# Nanobody substitutions against V-type proton ATPase subunit E

The target was V-type proton ATPase subunit E from a Christensenellaceae bacterium.

Target sequence: MDATPILTKLKEDAAKQASDIINAAKQRTDEIKQQANKRISEMRENDRVKFERESAAMQDRMLRMSELENKKDLLSSKRELVSSAFDRALELLYALPDKEKKEFFLRQILSLASGDEALQPAEKSKQLFDEHFILEINEALKKSGKNGLIRLSHDNFVSGTGFILKKDGVEINCTFEAIVNSKRQELEGEVAKILFSGDV

Starting nanobody, numbered sequentially along the chain like the target: DVQLQASGGGSVQAGGSLRLSCVASQNIFNFFSMGWYRQVPGSQRERVALIDNGGTYYAGSVEGRFTISRDNAKNSIYLQMNNLKPEDSAVYYCRALIDGVYWGQGTQVTVSS

The two are predicted to dock like this:
């Protein structure tokens, strides 16, 4: 009987301690769950923001690459057209009737000559520079107020169509090939400027 | 007159490669241009590639697959043809432009599927 009140109190104290331990464990468990859910939510939001940023950067890169590729295709097409145009211009010059070739040569001579140069025909046009045509050239030069002293050179013919004017160690190349090539080099320089605009 | 000798044609399976050569009878340094053309029977001759002092130029159908090059020491131009397709089958002609228009004899290229 003397032990019964002591045993009852010990049981009540142990039950209270057990209840306090369980309640503290529940509280800690709930805190851990809340922290875990908060971390998961923050990770999902960070992943969403990172994905959106990476997706936007990838789309911008793809758009820039597509724009660059379109520009390359257009410039390649323009270069092909320009090359084709100069190639065909030279073909058309070769196909000119002899009368029109002579008219072109006469205009070139009247523009460039002093009137006393040696004229060296190119091989494919040597037959056009006969004595009659040389006389015509010299008469036209006199009419324009210049000398009229162009002489046919009998030096080795150069390749091409047209002529070269020679005076005092200076040569002016008036062949179709030189004229067209000079115009192509000028225009190709302009195309290169377009290709390297801003940076190079 | 300029003479051009084309060679290097043959038969190849789709996806294969061939290299064409064209040798000129004289120094090509001062040529205005040289190039490759092709012709399928019943069609007009088509420009494939061109080389001049301004660089290299290609038809859209072959760009990125074909490469034209020049070797002045050998008086030659070449056409490297990669990733060949059946529609590339044709007779290929070398052309030079200097003081007139000059053509080589054709060389047959056949691409089987």
């Amino acid at each position: 009987m003397d032990a019964t009140p002591i045993l009852t109190k010990l049981k009540e104290d142990a039950a209270k301690q057990a209840s306090d331990i369980i309640n503290a464990a529940k509280q800690r468990t709930d805190e851990i769950k809340q922290q875990a859910n908060k971390r998961i939510s923050e990770m999902r939001e960070n992943d969403r923001v990172k994905f959106e940023r990476e997706s936007a950067a990838m789309q911008d890169r793809m758009l820039r690459m597509s724009e660059l590729e379109n520009k390359k295709d257009l410039l390649s097409s323009k270069r092909e057209l320009v090359s084709s145009a100069f190639d065909r211009a030279l073909e058309l010059l070769y196909a000119l009737p002899d009368k029109e070739k002579k008219e072109f040569f006469l205009r070139q001579i009247l523009s460039l000559a002093s009137g006393d140069e040696a004229l060296q025909p190119a091989e494919k046009s040597k037959q056009l520079f006969d004595e009659h045509f040389i006389l015509e050239i010299n008469e036209a030069l006199k009419k324009s107020g210049k000398n009229g002293l162009i002489r046919l050179s009998h030096d080795n013919f150069v390749s091409g169509t047209g002529f070269i004017l020679k005076k005092d160690g200076v040569e002016i190349n008036c062949t179709f090939e030189a004229i067209v090539n000079s115009k192509r080099q000028e225009l190709e320089g302009e195309v290169a400027k377009i290709l390297f605009s801003g940076d190079v | 007159d300029v003479q051009l000798q084309a060679s290097g044609g043959g038969s190849v399976q789709a996806g294969g490669s061939l290299r064409l050569s064209c040798v000129a009878s004289q120094n090509i340094f001062n040529f205005f241009s040289m190039g490759w053309y092709r012709q399928v029977p019943g069609s007009q001759r088509e420009r494939v590639a061109l080389i001049d002092n301004g660089g290299t130029y290609y038809a859209g159908s072959v760009e990125g697959r074909f490469t034209i090059s020049r070797d002045n020491a050998k008086n030659s131009i070449y056409l490297q043809m990669n990733n060949l397709k059946p529609e590339d089958s044709a007779v290929y002609y070398c052309r030079a432009l200097i003081d007139g228009v000059y053509w080589g004899q054709g060389t047959q290229v056949t691409v089987s599927s």

All structures and binding effects were computed rather than measured.

## Tyrosine 57 to glycine, isoleucine 98 to leucine, glycine 100 to lysine

The binder's Tyr57, in CDR2, lay against target Arg79 and Ser83 and hydrogen-bonded to Glu188. In CDR3, the Ile98 backbone bonded to target Tyr94, which Gly100 grazed. Predicted affinity decreased relative to the starting baseline. No reliable pose emerged, possibly because glycine removed a broad aromatic surface.

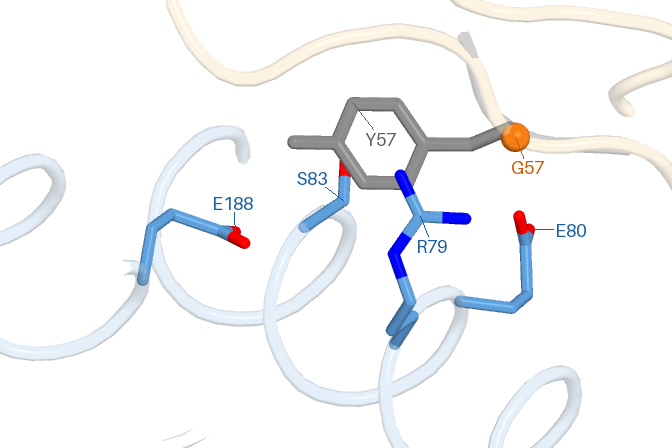
Tyrosine 57 to glycine on the earlier pose, near target Arg79, Ser83 and Glu188, with the old side chain gray, the new orange and the target blue. Here and below, any dashes link polar atoms that lie close in one sampled model; some don't hold up in repeat predictions, and the text doesn't count them.

## Aspartate 52 to phenylalanine, tyrosine 58 to phenylalanine

In CDR2, Asp52 formed a salt bridge with target Arg184, while Tyr58 skimmed target Glu80. The model estimated that this variant diminished binding. Its placement was uncertain, and losing the charge pair was a plausible cause.

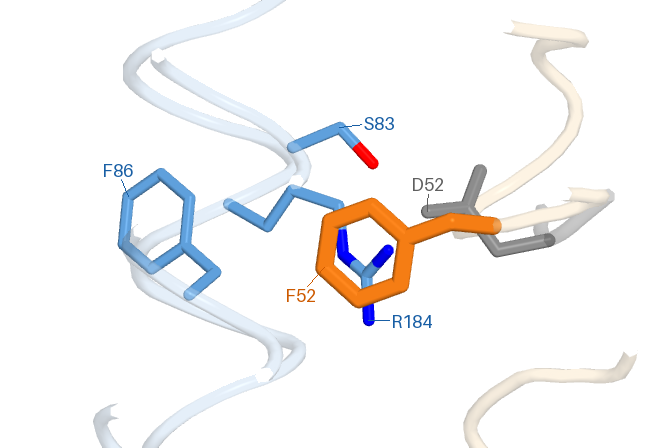
Aspartate 52 to phenylalanine on the earlier pose, near target Phe86 and Arg184.

## Phenylalanine 32 to tryptophan, glycine 54 to tyrosine

Phe32, in CDR1, rested on target Leu90, Val180 and Asn181; Gly54, in CDR2, hardly reached target Arg79. These substitutions likely favored complex formation and entered the baseline. Trp32 added contact with target Glu177, while Tyr54 hydrogen-bonded to target Asn181 and lay against Arg184 and Gln185. Either larger ring may have helped by covering more helical surface.

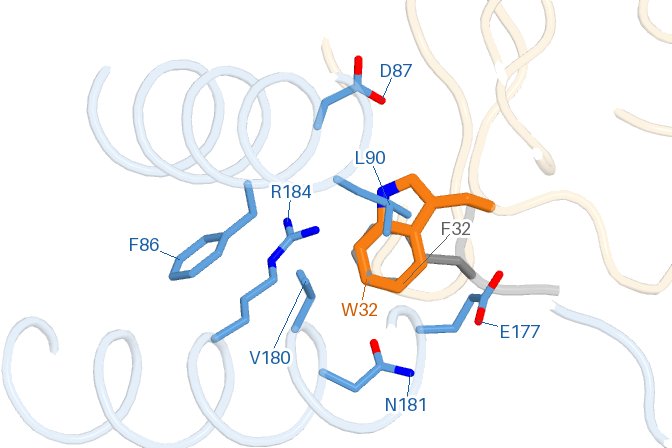
Phenylalanine 32 to tryptophan, near target Leu90, Glu177, Val180 and Asn181.

## Serine 33 to arginine, threonine 56 to arginine, isoleucine 98 to proline

Ser33, in CDR1, hydrogen-bonded to target Asp87. Thr56, in CDR2, brushed target Arg79, and the Ile98 backbone bonded to target Tyr94. In the predictions, this variant looked like a large step backward. It had no dependable pose. Arginine may have crowded the serine's site, and proline cannot donate a backbone hydrogen bond.

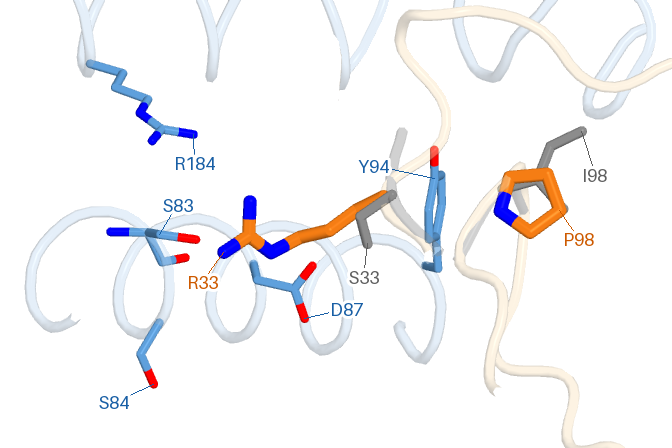
Serine 33 to arginine and isoleucine 98 to proline on the earlier pose, near target Asp87 and Tyr94.

## Leucine 50 to tryptophan, tyrosine 58 to serine, aspartate 99 to glutamate

In CDR2, Leu50 grazed target Ser83 and Asp87, and Tyr58 grazed target Glu80. Asp99, in CDR3, paired with target Lys124. Predicted affinity rose, and the variant became the baseline.

Trp50 leaned on target Glu80 and hydrogen-bonded to Ser83, while Ser58 stayed peripheral. Glu99 gave up the salt bridge but hydrogen-bonded to target Ser159 and the Gly160 backbone, and its own backbone bonded to target Tyr94. The longer reach at positions 50 and 99 may have outweighed the losses, which included the salt bridge from framework Arg47 to target Glu80.

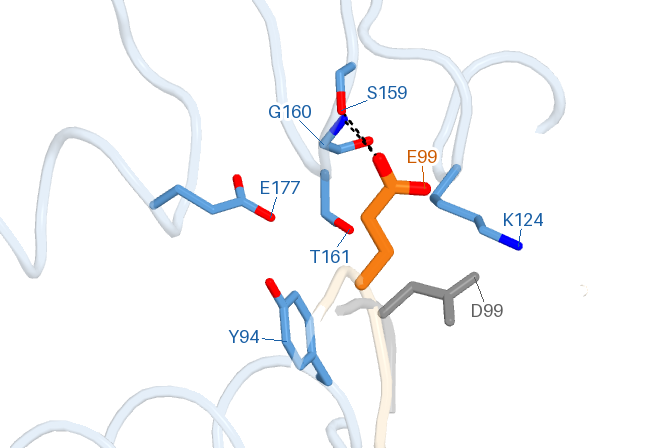
Aspartate 99 to glutamate, near target Lys124, Ser159 and Gly160.

## Tyrosine 57 to threonine, leucine 97 to lysine, tyrosine 102 to glutamate

Tyr57 now covered target Arg79, Glu80 and Ser83 and hydrogen-bonded to Arg184. In CDR3, Leu97 sat against target Asp87, Leu90, Glu91 and Tyr94, and Tyr102 skimmed target Lys124. The modelled interface was much worse than the baseline's. No pose was convincing, perhaps because a ring was lost and a charge entered a partly nonpolar site.

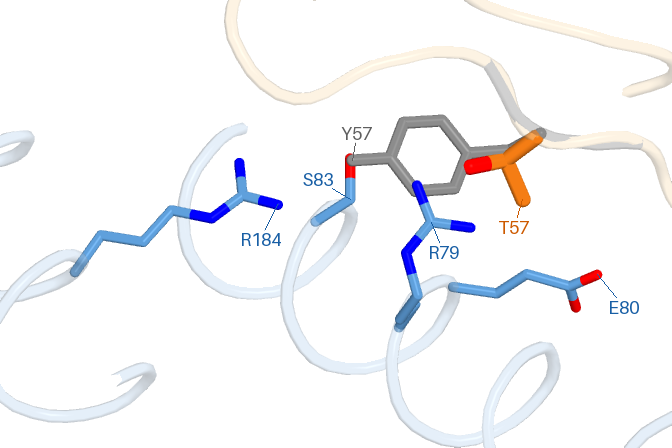
Tyrosine 57 to threonine on the earlier pose, near target Arg79, Glu80 and Ser83.

## Tryptophan 32 to threonine, tyrosine 57 to asparagine, glutamate 99 to leucine

Trp32 lay on target Leu90, Val180 and Asn181 and hydrogen-bonded to Asp87. Tyr57 covered the target helix around Ser83, and Glu99 bonded to the target loop at Ser159 and Gly160. Computed affinity decreased sharply from the baseline. The binder could not be placed reliably, plausibly because two rings and a carboxylate disappeared together.

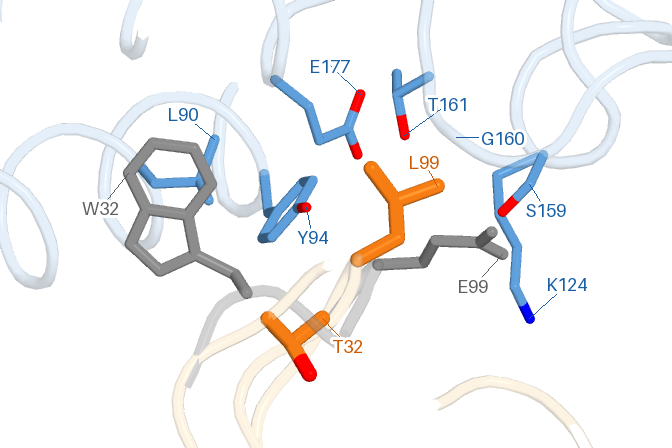
Glutamate 99 to leucine and tryptophan 32 to threonine on the earlier pose, near target Leu90, Ser159 and Gly160.

## Tyrosine 54 to serine, glutamate 99 to methionine

Tyr54 rested on target Arg184 and Glu188 and hydrogen-bonded to Asn181, while Glu99 held the target's Ser159 loop. The model estimated weaker binding. Ser54 scarcely reached the target. Met99 kept its backbone bond to target Tyr94 and its packing against Lys124 and Gly160, but lost the hydrogen bonds to the loop. This suggested that length alone could not replace glutamate, although the missing ring could equally have been responsible.

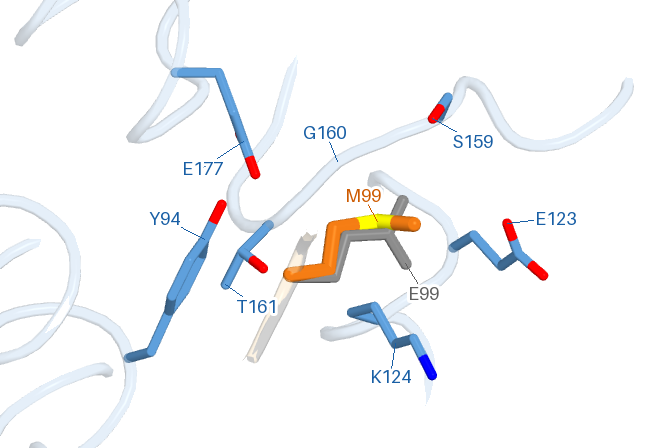
Glutamate 99 to methionine, near target Lys124, Ser159 and Gly160.

## Serine 33 to alanine, tyrosine 57 to isoleucine

Ser33 bonded to target Asp87, and Tyr57 spanned target Arg79, Glu80 and Ser83. The pair likely disfavored complex formation strongly. No trustworthy pose resulted. Both substitutions removed hydroxyls, and branched isoleucine may have been a poor stand-in for a flat ring.

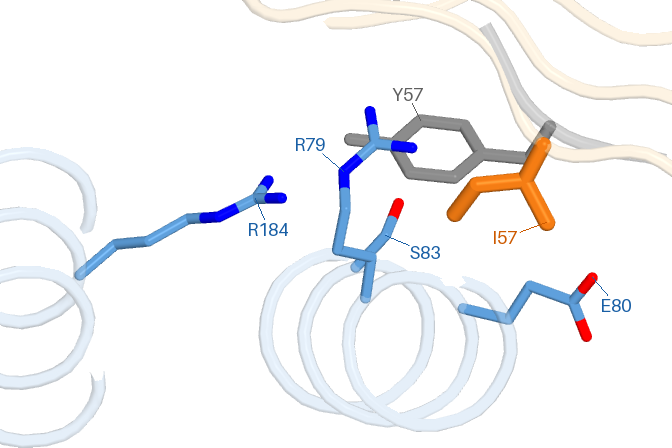
Tyrosine 57 to isoleucine on the earlier pose, near target Arg79, Ser83 and Arg184.

## Serine 33 to leucine, threonine 56 to asparagine, leucine 97 to tyrosine

Ser33 and Leu97 both met target Asp87, with Leu97 also reaching Leu90, Glu91 and Tyr94. Thr56 brushed target Arg79. As modelled, this variant was a major setback. Its pose was unresolved; the lost serine hydrogen bond or extra bulk near target Asp87 could explain it.

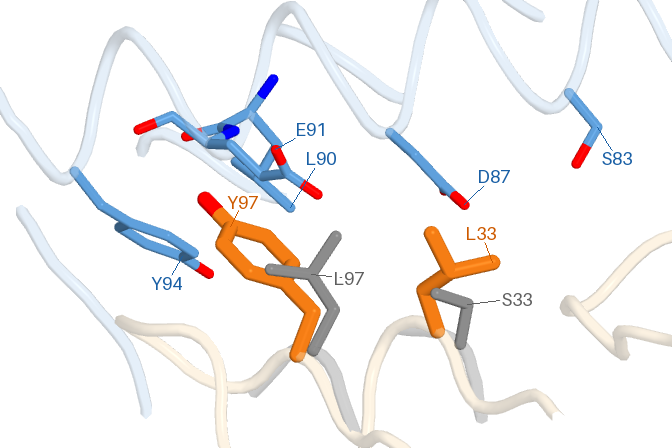
Leucine 97 to tyrosine and serine 33 to leucine on the earlier pose, near target Asp87, Leu90 and Tyr94.

## Tyrosine 57 to arginine, glutamate 99 to asparagine

Tyr57 contacted target Arg79 and Arg184, among others, and Glu99 bonded to target Ser159 and Gly160. Predicted affinity fell steeply. No firm pose was found. Arginine may have been repelled by the target's arginines, and asparagine may have been too short for the loop.

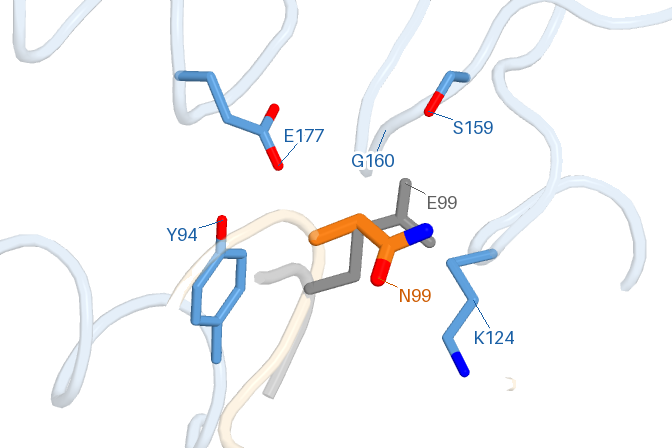
Glutamate 99 to asparagine, near target Lys124, Ser159 and Gly160.

## Tryptophan 32 to valine, arginine 95 to asparagine, glycine 100 to tryptophan

Trp32 covered target Leu90 and Val180. In CDR3, Arg95 formed a salt bridge with target Glu91, and Gly100 grazed target Tyr94. The computed interface was far poorer than the baseline's. Without a credible pose, lost packing, lost charge pairing and added bulk all remained possible causes.

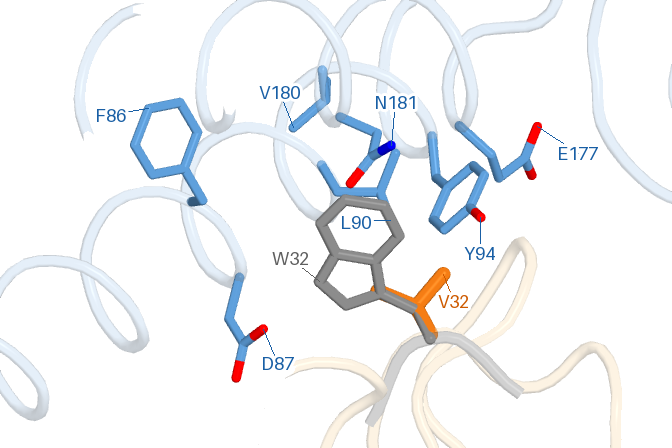
Tryptophan 32 to valine on the earlier pose, near target Asp87, Leu90 and Val180.

## Aspartate 52 to lysine, tyrosine 57 to arginine

Asp52 paired with target Arg184 and hydrogen-bonded to Ser83, though it lay near the like-charged Asp87. Tyr57 also bonded to target Arg184. Predicted affinity decreased greatly relative to the baseline. Placement was unreliable, perhaps because two positive charges were introduced near that arginine.

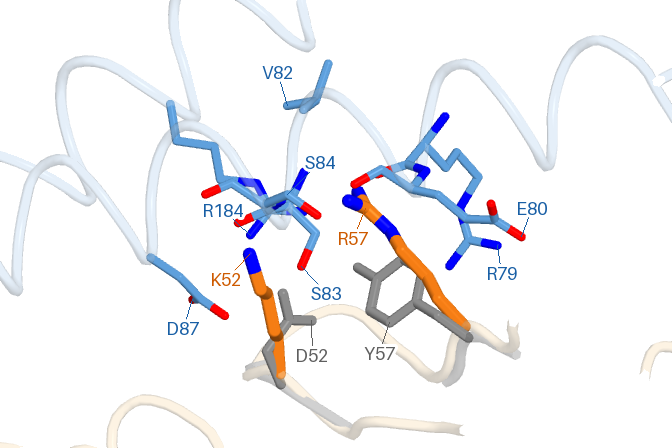
Aspartate 52 to lysine and tyrosine 57 to arginine on the earlier pose, near target Arg79, Asp87 and Arg184.

## Tryptophan 50 to glutamate, glycine 55 to asparagine

In CDR2, Trp50 leaned on target Glu80 and bonded to Ser83, while Gly55 skimmed target Arg79. The model estimated that binding was greatly diminished. No clear pose emerged. Glutamate removed the ring and probably set a negative charge against target Glu80.

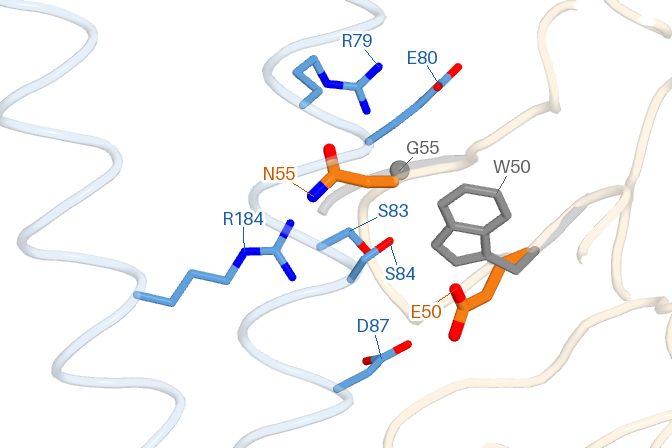
Tryptophan 50 to glutamate and glycine 55 to asparagine on the earlier pose, near target Arg79, Glu80 and Ser83.

## Leucine 97 to isoleucine, isoleucine 98 to histidine, valine 101 to isoleucine

In CDR3, Leu97 touched target Asp87, Leu90, Glu91 and Tyr94. Ile98 now only brushed target Tyr94, and Val101 rested on target Glu91. These substitutions likely favored complex formation and were carried forward. Ile97 kept only target Asp87, His98 made no steady contact, and Ile101 stayed on target Glu91. Although Glu99 gained packing against target Ser159, the contacts did not readily explain the improvement.

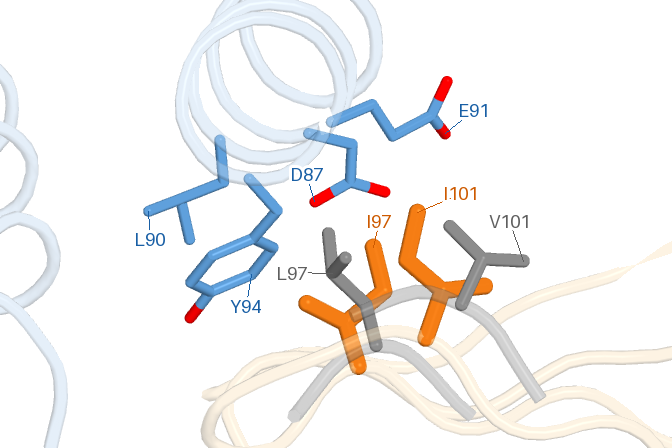
Leucine 97 to isoleucine and valine 101 to isoleucine, near target Asp87, Leu90 and Glu91.

## Tyrosine 54 to asparagine, isoleucine 97 to alanine, isoleucine 101 to asparagine

Tyr54 lay on target Arg184 and Glu188, Ile97 on target Asp87, and Ile101 on target Glu91. By prediction, this variant was a long step backward. It lacked a reliable pose, possibly because all three positions surrendered nonpolar surface.

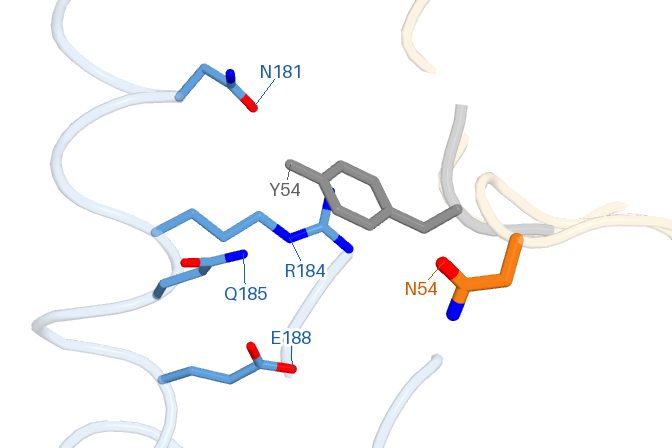
Tyrosine 54 to asparagine, near target Arg184 and Glu188.

## Tryptophan 32 to valine, tyrosine 54 to threonine, tyrosine 57 to arginine

Trp32 covered target Phe86, Leu90, Val180 and Asn181 and bonded to Asp87. Tyr54 lay on target Arg184 and Glu188, and Tyr57 on target Arg79, Glu80 and Ser83. Predicted affinity fell below the baseline.

Val32 reached only target Leu90 and Glu177, while Thr54 kept the tyrosine's packing partners. Arg57 formed a salt bridge with target Glu188 but approached the like-charged Arg79. The binder's Ser33 and Arg95 lost their bonds to target Asp87 and Glu91. The new charge pair apparently could not offset these losses.

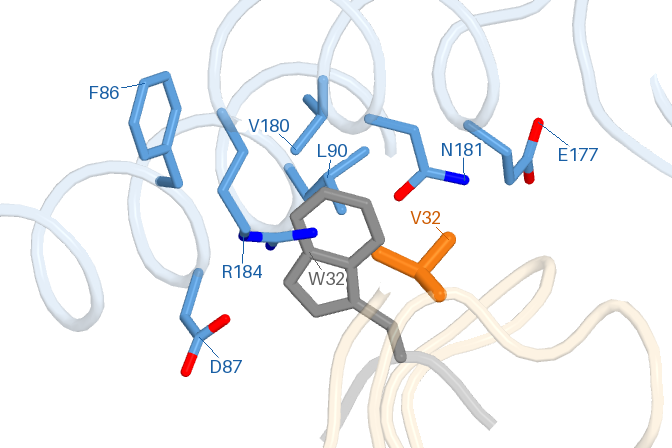
Tryptophan 32 to valine, near target Phe86, Leu90, Glu177 and Val180.

## The final design and the target's preferences

The best design carried Trp32, Trp50, Tyr54, Ser58, Ile97, His98, Glu99 and Ile101. It was predicted to bind far better than the starting nanobody, with moderate confidence in the modelled interface.

Final sequence: DVQLQASGGGSVQAGGSLRLSCVASQNIFNFWSMGWYRQVPGSQRERVAWIDNYGTYSAGSVEGRFTISRDNAKNSIYLQMNNLKPEDSAVYYCRAIHEGIYWGQGTQVTVSS

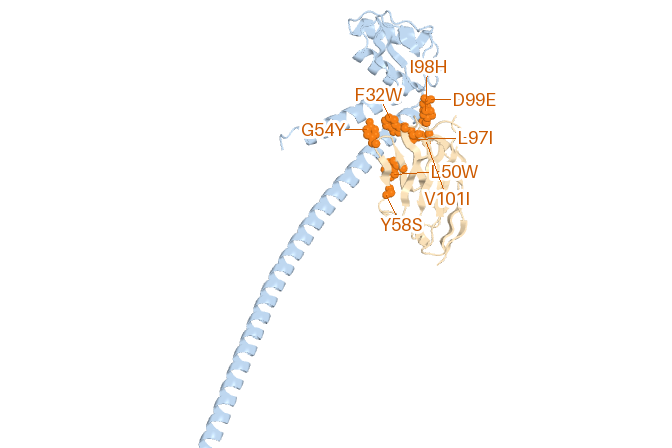
The final complex, with the target pale blue, the binder pale orange and the substituted side chains as orange spheres.

Because substitutions always came in groups, each positional preference is an inference. The predictions favored aromatic coverage of the target's helices: binder Trp32 on target Phe86, Leu90 and Val180, Trp50 on target Glu80, Tyr54 on target Arg184 and Glu188, and Tyr57 along target Arg79 to Ser83. Mid-sized aliphatic side chains suited binder positions 97 and 101.

The favored polar pairings were binder Ser33 with target Asp87, Asp52 with target Arg184, Arg95 with target Glu91, and Glu99 with the target's Ser159 loop. In the final model, the binder's framework also contributed salt bridges, from Asp1 to target Lys124 and from Arg47 to target Asp87.

The predictions argued against replacing the rings at binder positions 32, 50, 54 and 57 with nonaromatic side chains, giving up the serine at 33, or removing the carboxylates at 52 and 99. They also disfavored variants that placed positive charge near target Arg79 and Arg184, or negative charge against target Glu80.